Reading a nanobody interface on Microviridae VP5

A tryptophan on a helix, with a glutamate one turn away, marks the site this nanobody faces on VP5, a protein from an unclassified member of the Microviridae. All structures and binding effects described here are computed, not measured.

Target sequence: MTLEIYAIKDELAGTFGNLMIMNPKVVQRTFKWLTAETEKADCDDKRIYKMGIYDNETGQIQSQTPELVYNMEQEKKAMEEK

Starting nanobody: QVQLQESGGGLVQSGGSLRLSCAASRNISGFYIMGWYRQAPGNQRELVASIDDNGSIKYVDSVKGRFTISRDIAENTVYLQMNSLNPEDTAVYYCKGIEVGIDPGPAYWGKGTQVTVSS

Folding the sequences together gives this model.
């Protein structure tokens, strides 16, 4: 199975946190859940980037230029306005 | 799968200090964020302090300058040093951890530890 690799970047600090290896079928649902579970102050300046893929049958990892896929700060604000 | 266990609560006089510990059943370096929350009777549980996997730290305004969150990766423990305590700090203090794995999982919570500050 090809898994996807993500990291949360703190845009103020300019650094990425831990690599998160995730099932591609639930990635968007996982980001929404994570944002909901994270306090607003901890979502400030946070964006999620795709970092690569991991094939768990072959053991191959392919990195990529980090690609922005989710803005935790903006999504948290949207959740609180509803 | 992950257990969080708080300790270090108790009764202390106003102006005193306590150090809370939150021991995890496995390596805390994998958590995206860990934090301390508190709940006084009749109130909602509120965030007190958090530390994320970038080392970014947040505090609620009422504890800034008095409380310090830190972590020790080697001991799998997050700490809350509480100085200049006042009766308004009286609450059950909870540790929370968020870990993101292959599938979405629940947030992890400790059982809580009581902090009581007398005048």
């Amino acid at each position: 199975m090809t898994l996807e690799i993500y990291a949360i970047k703190d845009e103020l600090a300019g650094t990425f946190g831990n690599l998160m290896i995730m099932n591609p079928k639930v990635v968007q649902r996982t980001f929404k859940w994570l944002t909901a579970e994270t306090e607003k102050a901890d979502c400030d300046d946070k964006r999620i980037y795709k970092m690569g893929i991991y094939d768990n049958e072959t053991g191959q990892i392919q990195s990529q230029t980090p690609e922005l896929v989710y803005n935790m700060e903006q999504e948290k604000k949207a959740m609180e306005e509803k | 799968q992950v257990q969080l266990q708080e300790s270090g609560g108790g009764l202390v006089q106003s102006g005193g200090s306590l150090r809370l510990s939150c021991a995890a059943s496995r390596n805390i370096s994998g958590f995206y964020i860990m934090g301390w929350y508190r709940q006084a009777p009749g109130n909602q549980r509120e965030l007190v302090a958090s530390i994320d996997d970038n080392g970014s730290i947040k505090y609620v305004d009422s504890v800034k300058g008095r409380f310090t969150i830190s972590r020790d990766i080697a001991e799998n423990t997050v700490y809350l040093q509480m100085n200049s305590l006042n009766p308004e700090d009286t609450a059950v203090y909870y540790c929370k951890g968020i870990e993101v794995g292959i599938d979405p999982g629940p947030a992890y919570w400790g059982k809580g530890t009581q902090v009581t500050v007398s005048s």

Numbering runs sequentially along each chain, not by an antibody scheme. Each round alters the template, the best design so far. Substituted residues always belong to the binder, and the partners they touch to the target. Substitutions come in pairs, so their individual effects are uncertain.

Round 1. What follows from F31Y in CDR1 and N54D in CDR2, where F31 grazes target N18 and N54 hydrogen bonds to T15?

Prediction: The pair is very harmful, leaving no reliable pose. An aspartate might be repelled by nearby target D10, or the tyrosine might fit poorly.

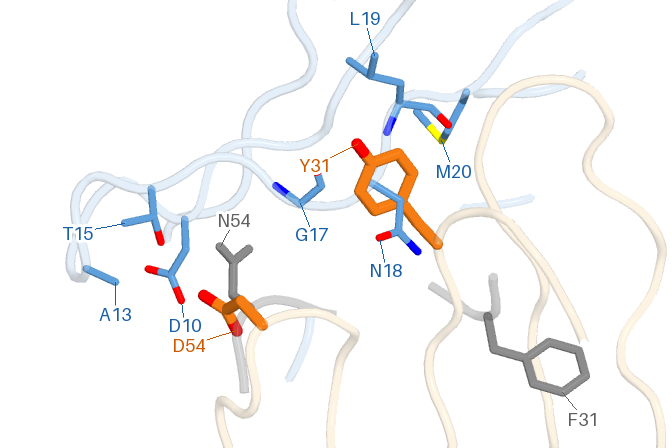
N54D and F31Y, overlaid on the earlier pose near target T15 and N18, with old side chains gray, new ones orange and target residues blue. These views use one predicted model apiece and draw its polar contacts as dashes; some don't hold up in repeat predictions, and the text doesn't count them.

Round 2. Y32 in CDR1 packs against target I8 and L34, while S56 in CDR2 brushes D10. How do Y32I and S56R fare?

Prediction: The variant ranks higher and becomes the template. I32 rests on target M20, while R56 forms salt bridges with D10 and D45 and hydrogen bonds to the D44 backbone. A positive charge plausibly suits this acidic patch, despite target K46 nearby.

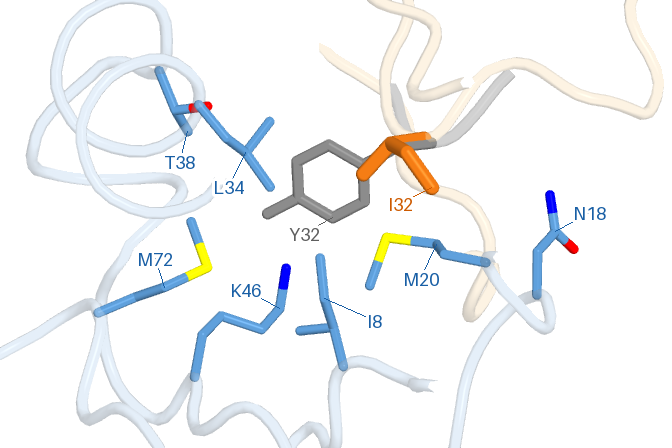
Y32I among target I8, M20 and L34.

Round 3. D53 in CDR2 lies against target G17 and N18, bonding to the N18 backbone, and A107 in CDR3 skims W33 and E37. What do D53Q and A107K do?

Prediction: They are severely damaging, and no dependable pose emerges. Either longer side chain may crowd the interface.

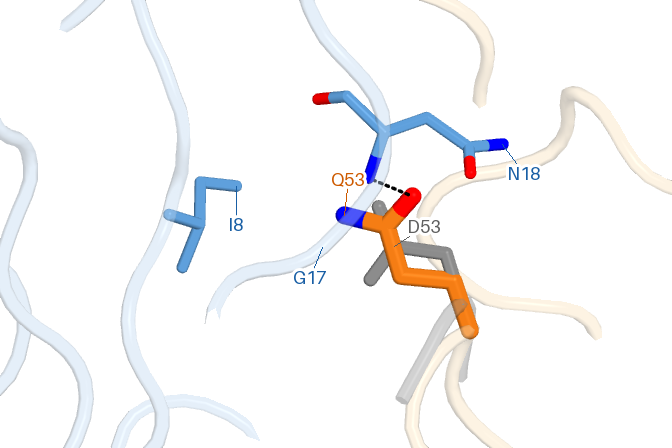
D53Q beside target G17 and N18.

Round 4. What about S29I in CDR1 and P104L in CDR3, given that S29 bonds through its backbone to target N18 and P104 packs against V26 and T30?

Prediction: This design ranks lower. I29 keeps the backbone bond, while L104 trades target V26 for W33. Leucine may be too bulky beside this helix.

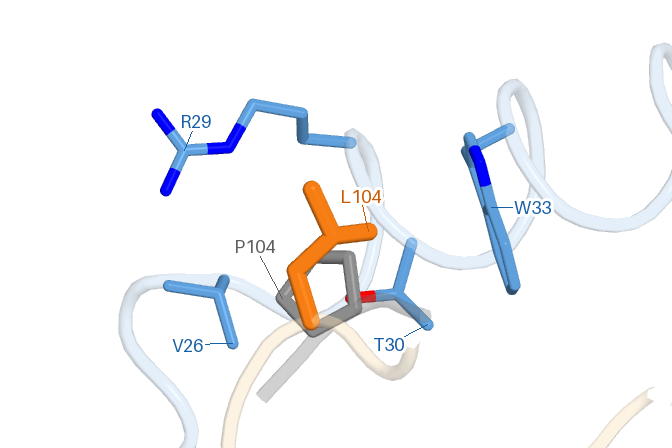
P104L near target V26, T30 and W33.

Round 5. With S29 bonded to target N18 and F31 just reaching it, how do S29Y and F31I compare?

Prediction: Together they are harmful. Y29 keeps the bond, packs against target N18 and bonds to the L19 backbone, while I31 has no stable partner. The added contacts do not explain the decline.

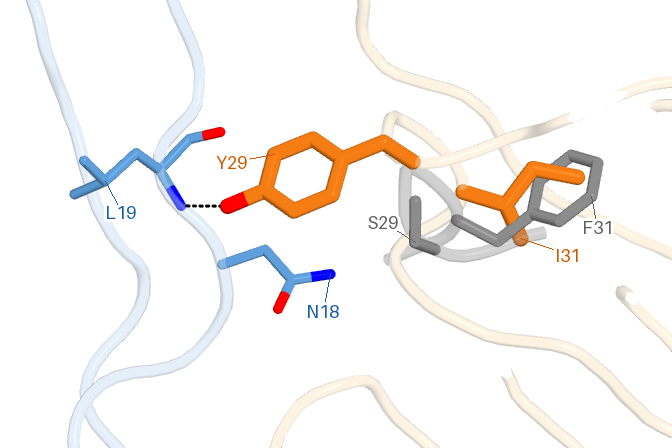
S29Y and F31I near target N18 and L19, with the old binder overlaid on the new pose.

Round 6. In CDR3, V100 nestles against target M20, M22 and L34, and D103 lightly touches N23 and V26. What comes of V100S and D103Y?

Prediction: The ranking falls steeply, with no trustworthy pose. Serine is probably a poor match for that hydrophobic patch, though the tyrosine may contribute.

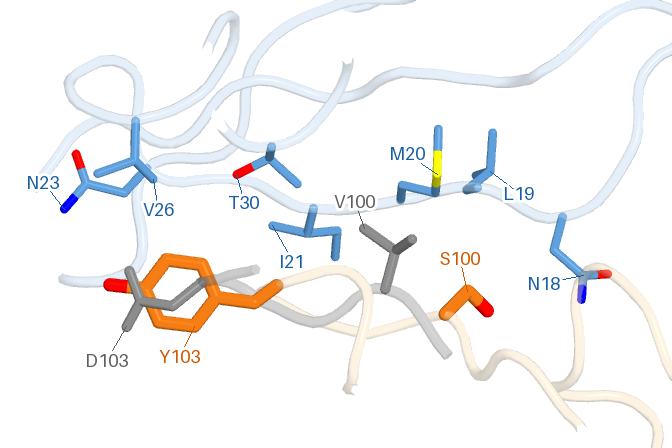
V100S and D103Y near target M20, N23 and V26.

Round 7. K58 in CDR2 rests on target A41, and P104 on V26 and T30. What is the effect of K58H and P104G?

Prediction: The pair is highly advantageous and is carried forward. H58 still rests on target A41, G104 only skims V26 and T30, and binder R56 gains a bond to the A41 backbone. Glycine may let CDR3 settle more comfortably, but the contacts hardly account for so large a gain.

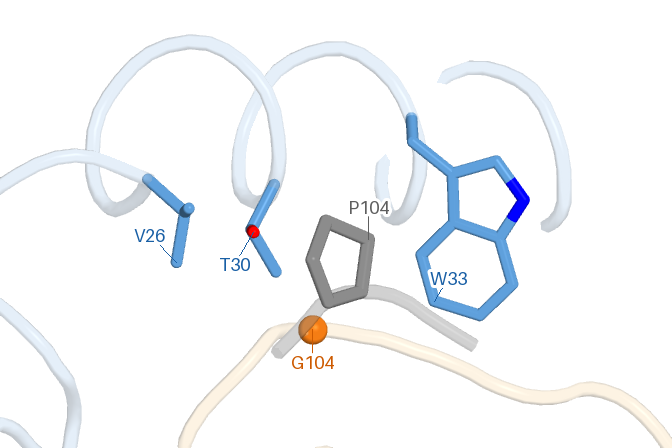
P104G beside target V26, T30 and W33.

Round 8. D103 now hydrogen bonds to target N23, and G104 skims V26 and T30. Where do D103L and G104H leave the design?

Prediction: It ranks far lower. Neither new residue holds a contact, and binder I102 loses its backbone bond to target N23, as does R56 to A41. The loop tip seems to lose its polar anchoring.

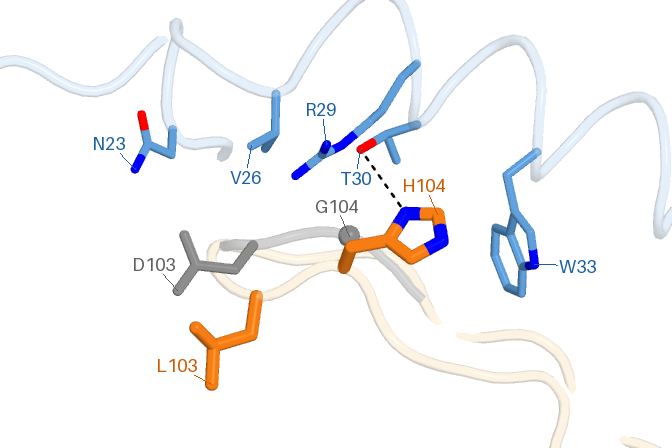
D103L and G104H near target N23, V26 and T30.

Round 9. In CDR3, K96 makes a salt bridge with target E37 and bonds to its backbone, while G105 grazes T30 and W33. How do K96H and G105H perform?

Prediction: They are strongly damaging. H105 packs against target T30 and W33, but H96 has no lasting contact and binder I98 slips off W33. The shorter, mostly neutral histidine probably cannot replace lysine's charge pairing.

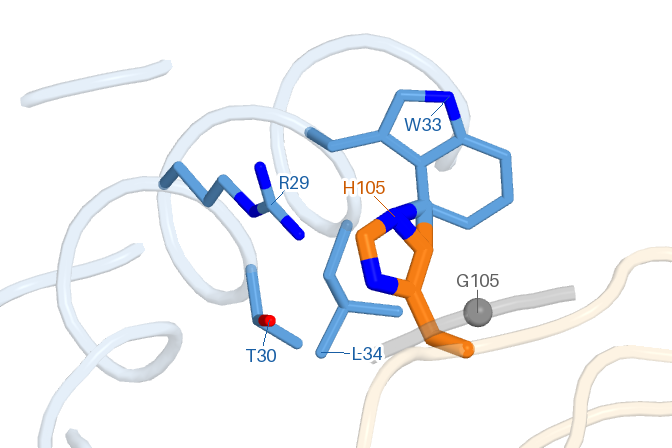
G105H beside target T30 and W33.

Round 10. In CDR1, G30 brushes target N18 and I32 packs against M20. What happens with G30N and I32W?

Prediction: The substitutions are helpful and join the template. N30 remains peripheral, but W32 packs against target I8, L34, T38, K46 and M72 and hydrogen bonds to T38. Binder F31 gains a backbone bond to N18, while R56 loses its bond to A41. The indole likely fills a roomy, largely hydrophobic pocket.

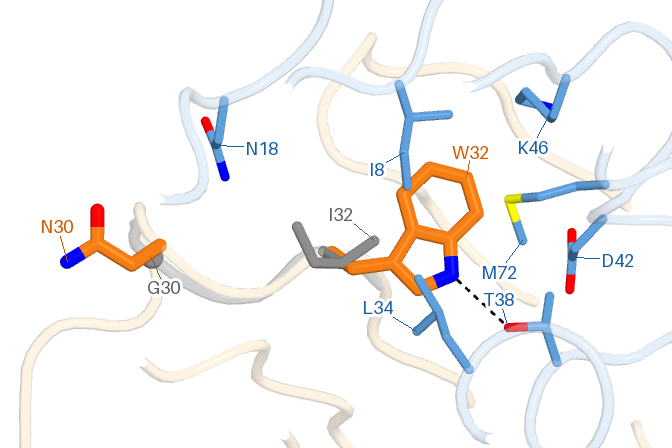
I32W and G30N with target I8, N18, L34, T38, K46 and M72.

Round 11. F31 has its backbone bond to target N18, and N54 packs against D10 and bonds to both the backbone and side chain of T15. What do F31Y and N54T bring?

Prediction: This combination is very harmful and yields no credible pose. F31Y is shared with round 1, which casts suspicion on the added hydroxyl without isolating it.

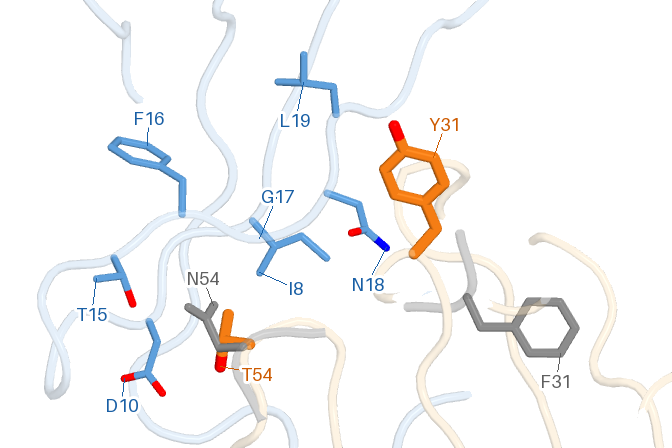
N54T and F31Y, overlaid on the earlier pose near target D10, T15 and N18.

Round 12. D52 in CDR2 forms a salt bridge with target K46 but sits close to the like-charged D10, and N54 holds T15. What of D52F with N54T?

Prediction: The pair is tolerated, ranking about level, and the template stays. F52 packs against target D42 and K46, while T54 only brushes T15, F16 and G17. New packing and relief from repulsion may offset the lost polar bonds. Tolerance of N54T here points further toward F31Y in round 11.

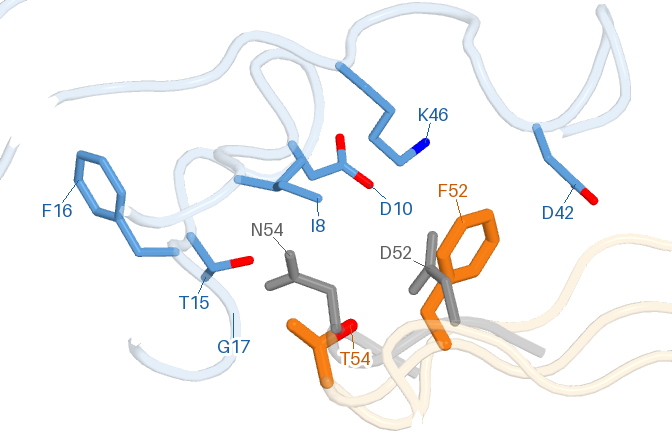
D52F and N54T near target D10, T15, D42 and K46.

Round 13. S29 bonds to target N18, and V100 contacts M20, M22 and L34. How do S29T and V100W rank?

Prediction: They rank lower. T29 keeps the bond and W100 additionally reaches target Y6, A7 and I8, but binder F31 loses its bond to N18 and I102 its packing on N23. The large ring may displace its neighbors.

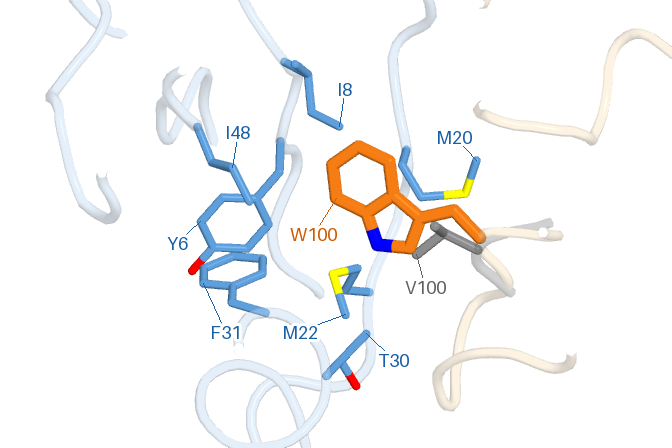
V100W among target Y6, I8, M20 and M22.

Round 14. K96 pairs with target E37, and G104 skims V26 and T30. What results from K96Q and G104T?

Prediction: The damage is large. Q96 scarcely reaches target E37, T104 finds no steady partner, and binder W32 loses M72. As in round 9, the missing positive charge is a likely cause, though added bulk at 104 may matter too.

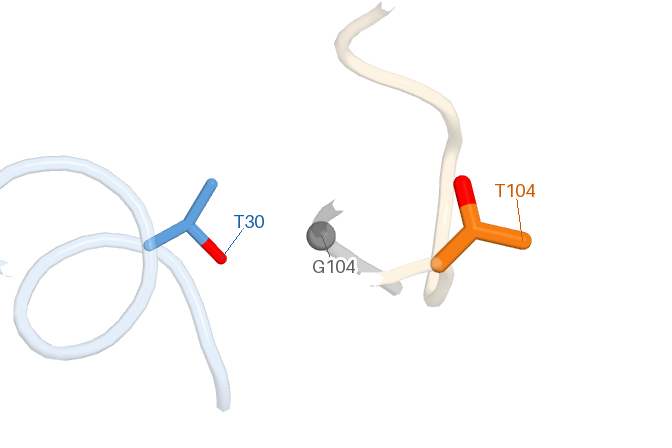
G104T beside target T30.

Round 15. D53 lies against target G17 and N18, and I98 in CDR3 against W33 and E37. What changes with D53Y and I98L?

Prediction: The variant ranks much lower. Y53 bonds to the backbone of target I8, D10 and T15 instead of N18, and L98 adds L34. Binder F31 and R56 lose their bonds to N18 and D44, so the new contacts may come at the cost of the overall fit.

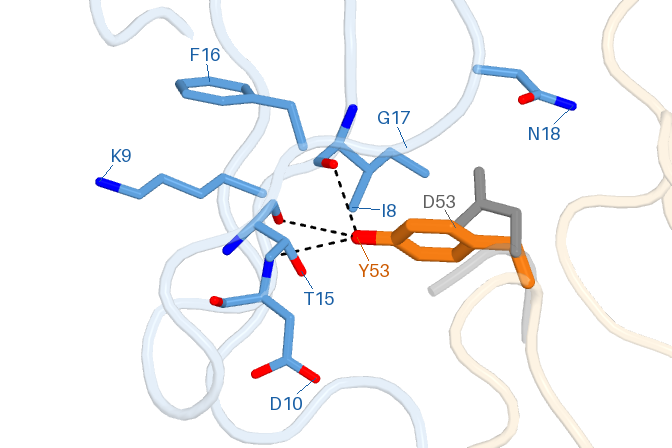
D53Y near target I8, D10, T15 and G17.

Round 16. F31 bonds to target N18, and V100 sits on M20, M22 and L34. What is the outcome of F31V and V100I?

Prediction: These substitutions are harmful. I100 keeps the same partners, but V31 merely grazes target N18 and binder W32 loses M72. Phenylalanine may help shape CDR1, or isoleucine may be too large.

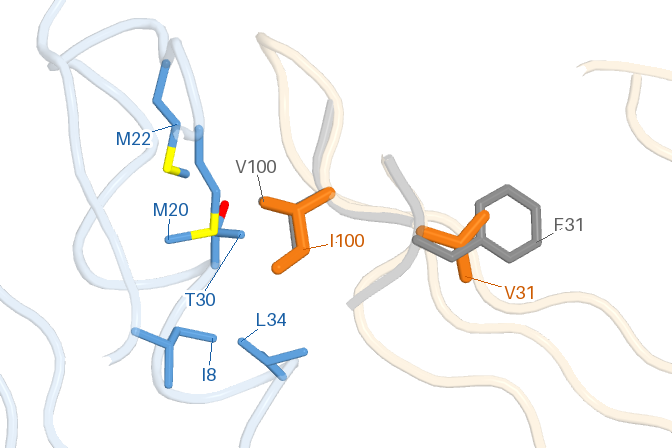
V100I and F31V, shown with target M20, M22 and L34.

Round 17. With D53 against target G17 and N18, and I98 against W33 and E37, how do D53T and I98W fare?

Prediction: They are strongly damaging. T53 bonds to target N18 and W98 adds L34. Binder N30 gains a bond to N18, but S29 and F31 lose theirs, and W32 loses its bond to T38. CDR1 appears to be pushed out of register.

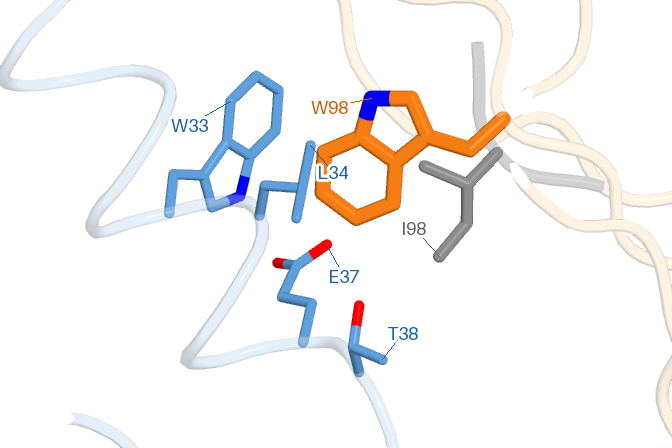
I98W near target W33, L34 and E37.

The best design is the template from round 10, carrying G30N, Y32W, S56R, K58H and P104G. It ranks far above the start, and its modelled interface is confident.

Final nanobody: QVQLQESGGGLVQSGGSLRLSCAASRNISNFWIMGWYRQAPGNQRELVASIDDNGRIHYVDSVKGRFTISRDIAENTVYLQMNSLNPEDTAVYYCKGIEVGIDGGPAYWGKGTQVTVSS

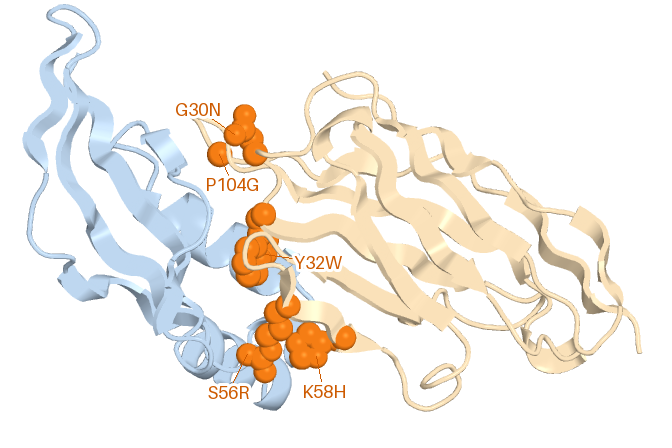
The final complex, with the target pale blue, the binder pale orange and side chains that differ from the start as orange spheres.

For this target, the predictions favor tryptophan at binder position 32, filling the pocket around target I8, L34 and M72, and compact hydrophobic residues at 98 and 100, against target W33 and the M20/M22 patch. They favor positive charges facing acidic residues: binder R56 at target D10 and D45, and binder K96 at target E37. Binder D53 and D103 supply short polar side chains at target N18 and N23, F31 is best retained, and H58 with G104 is the preferred pairing. Throughout the retained designs, binder Y37 and S50 add hydrogen bonds to target E39 and D42.

The predictions argue against tyrosine at binder position 31, loss of the charge at 96, replacement of D53, and bulk at 104. Extra contacts alone are a poor guide, especially when they come with the loss of existing backbone hydrogen bonds.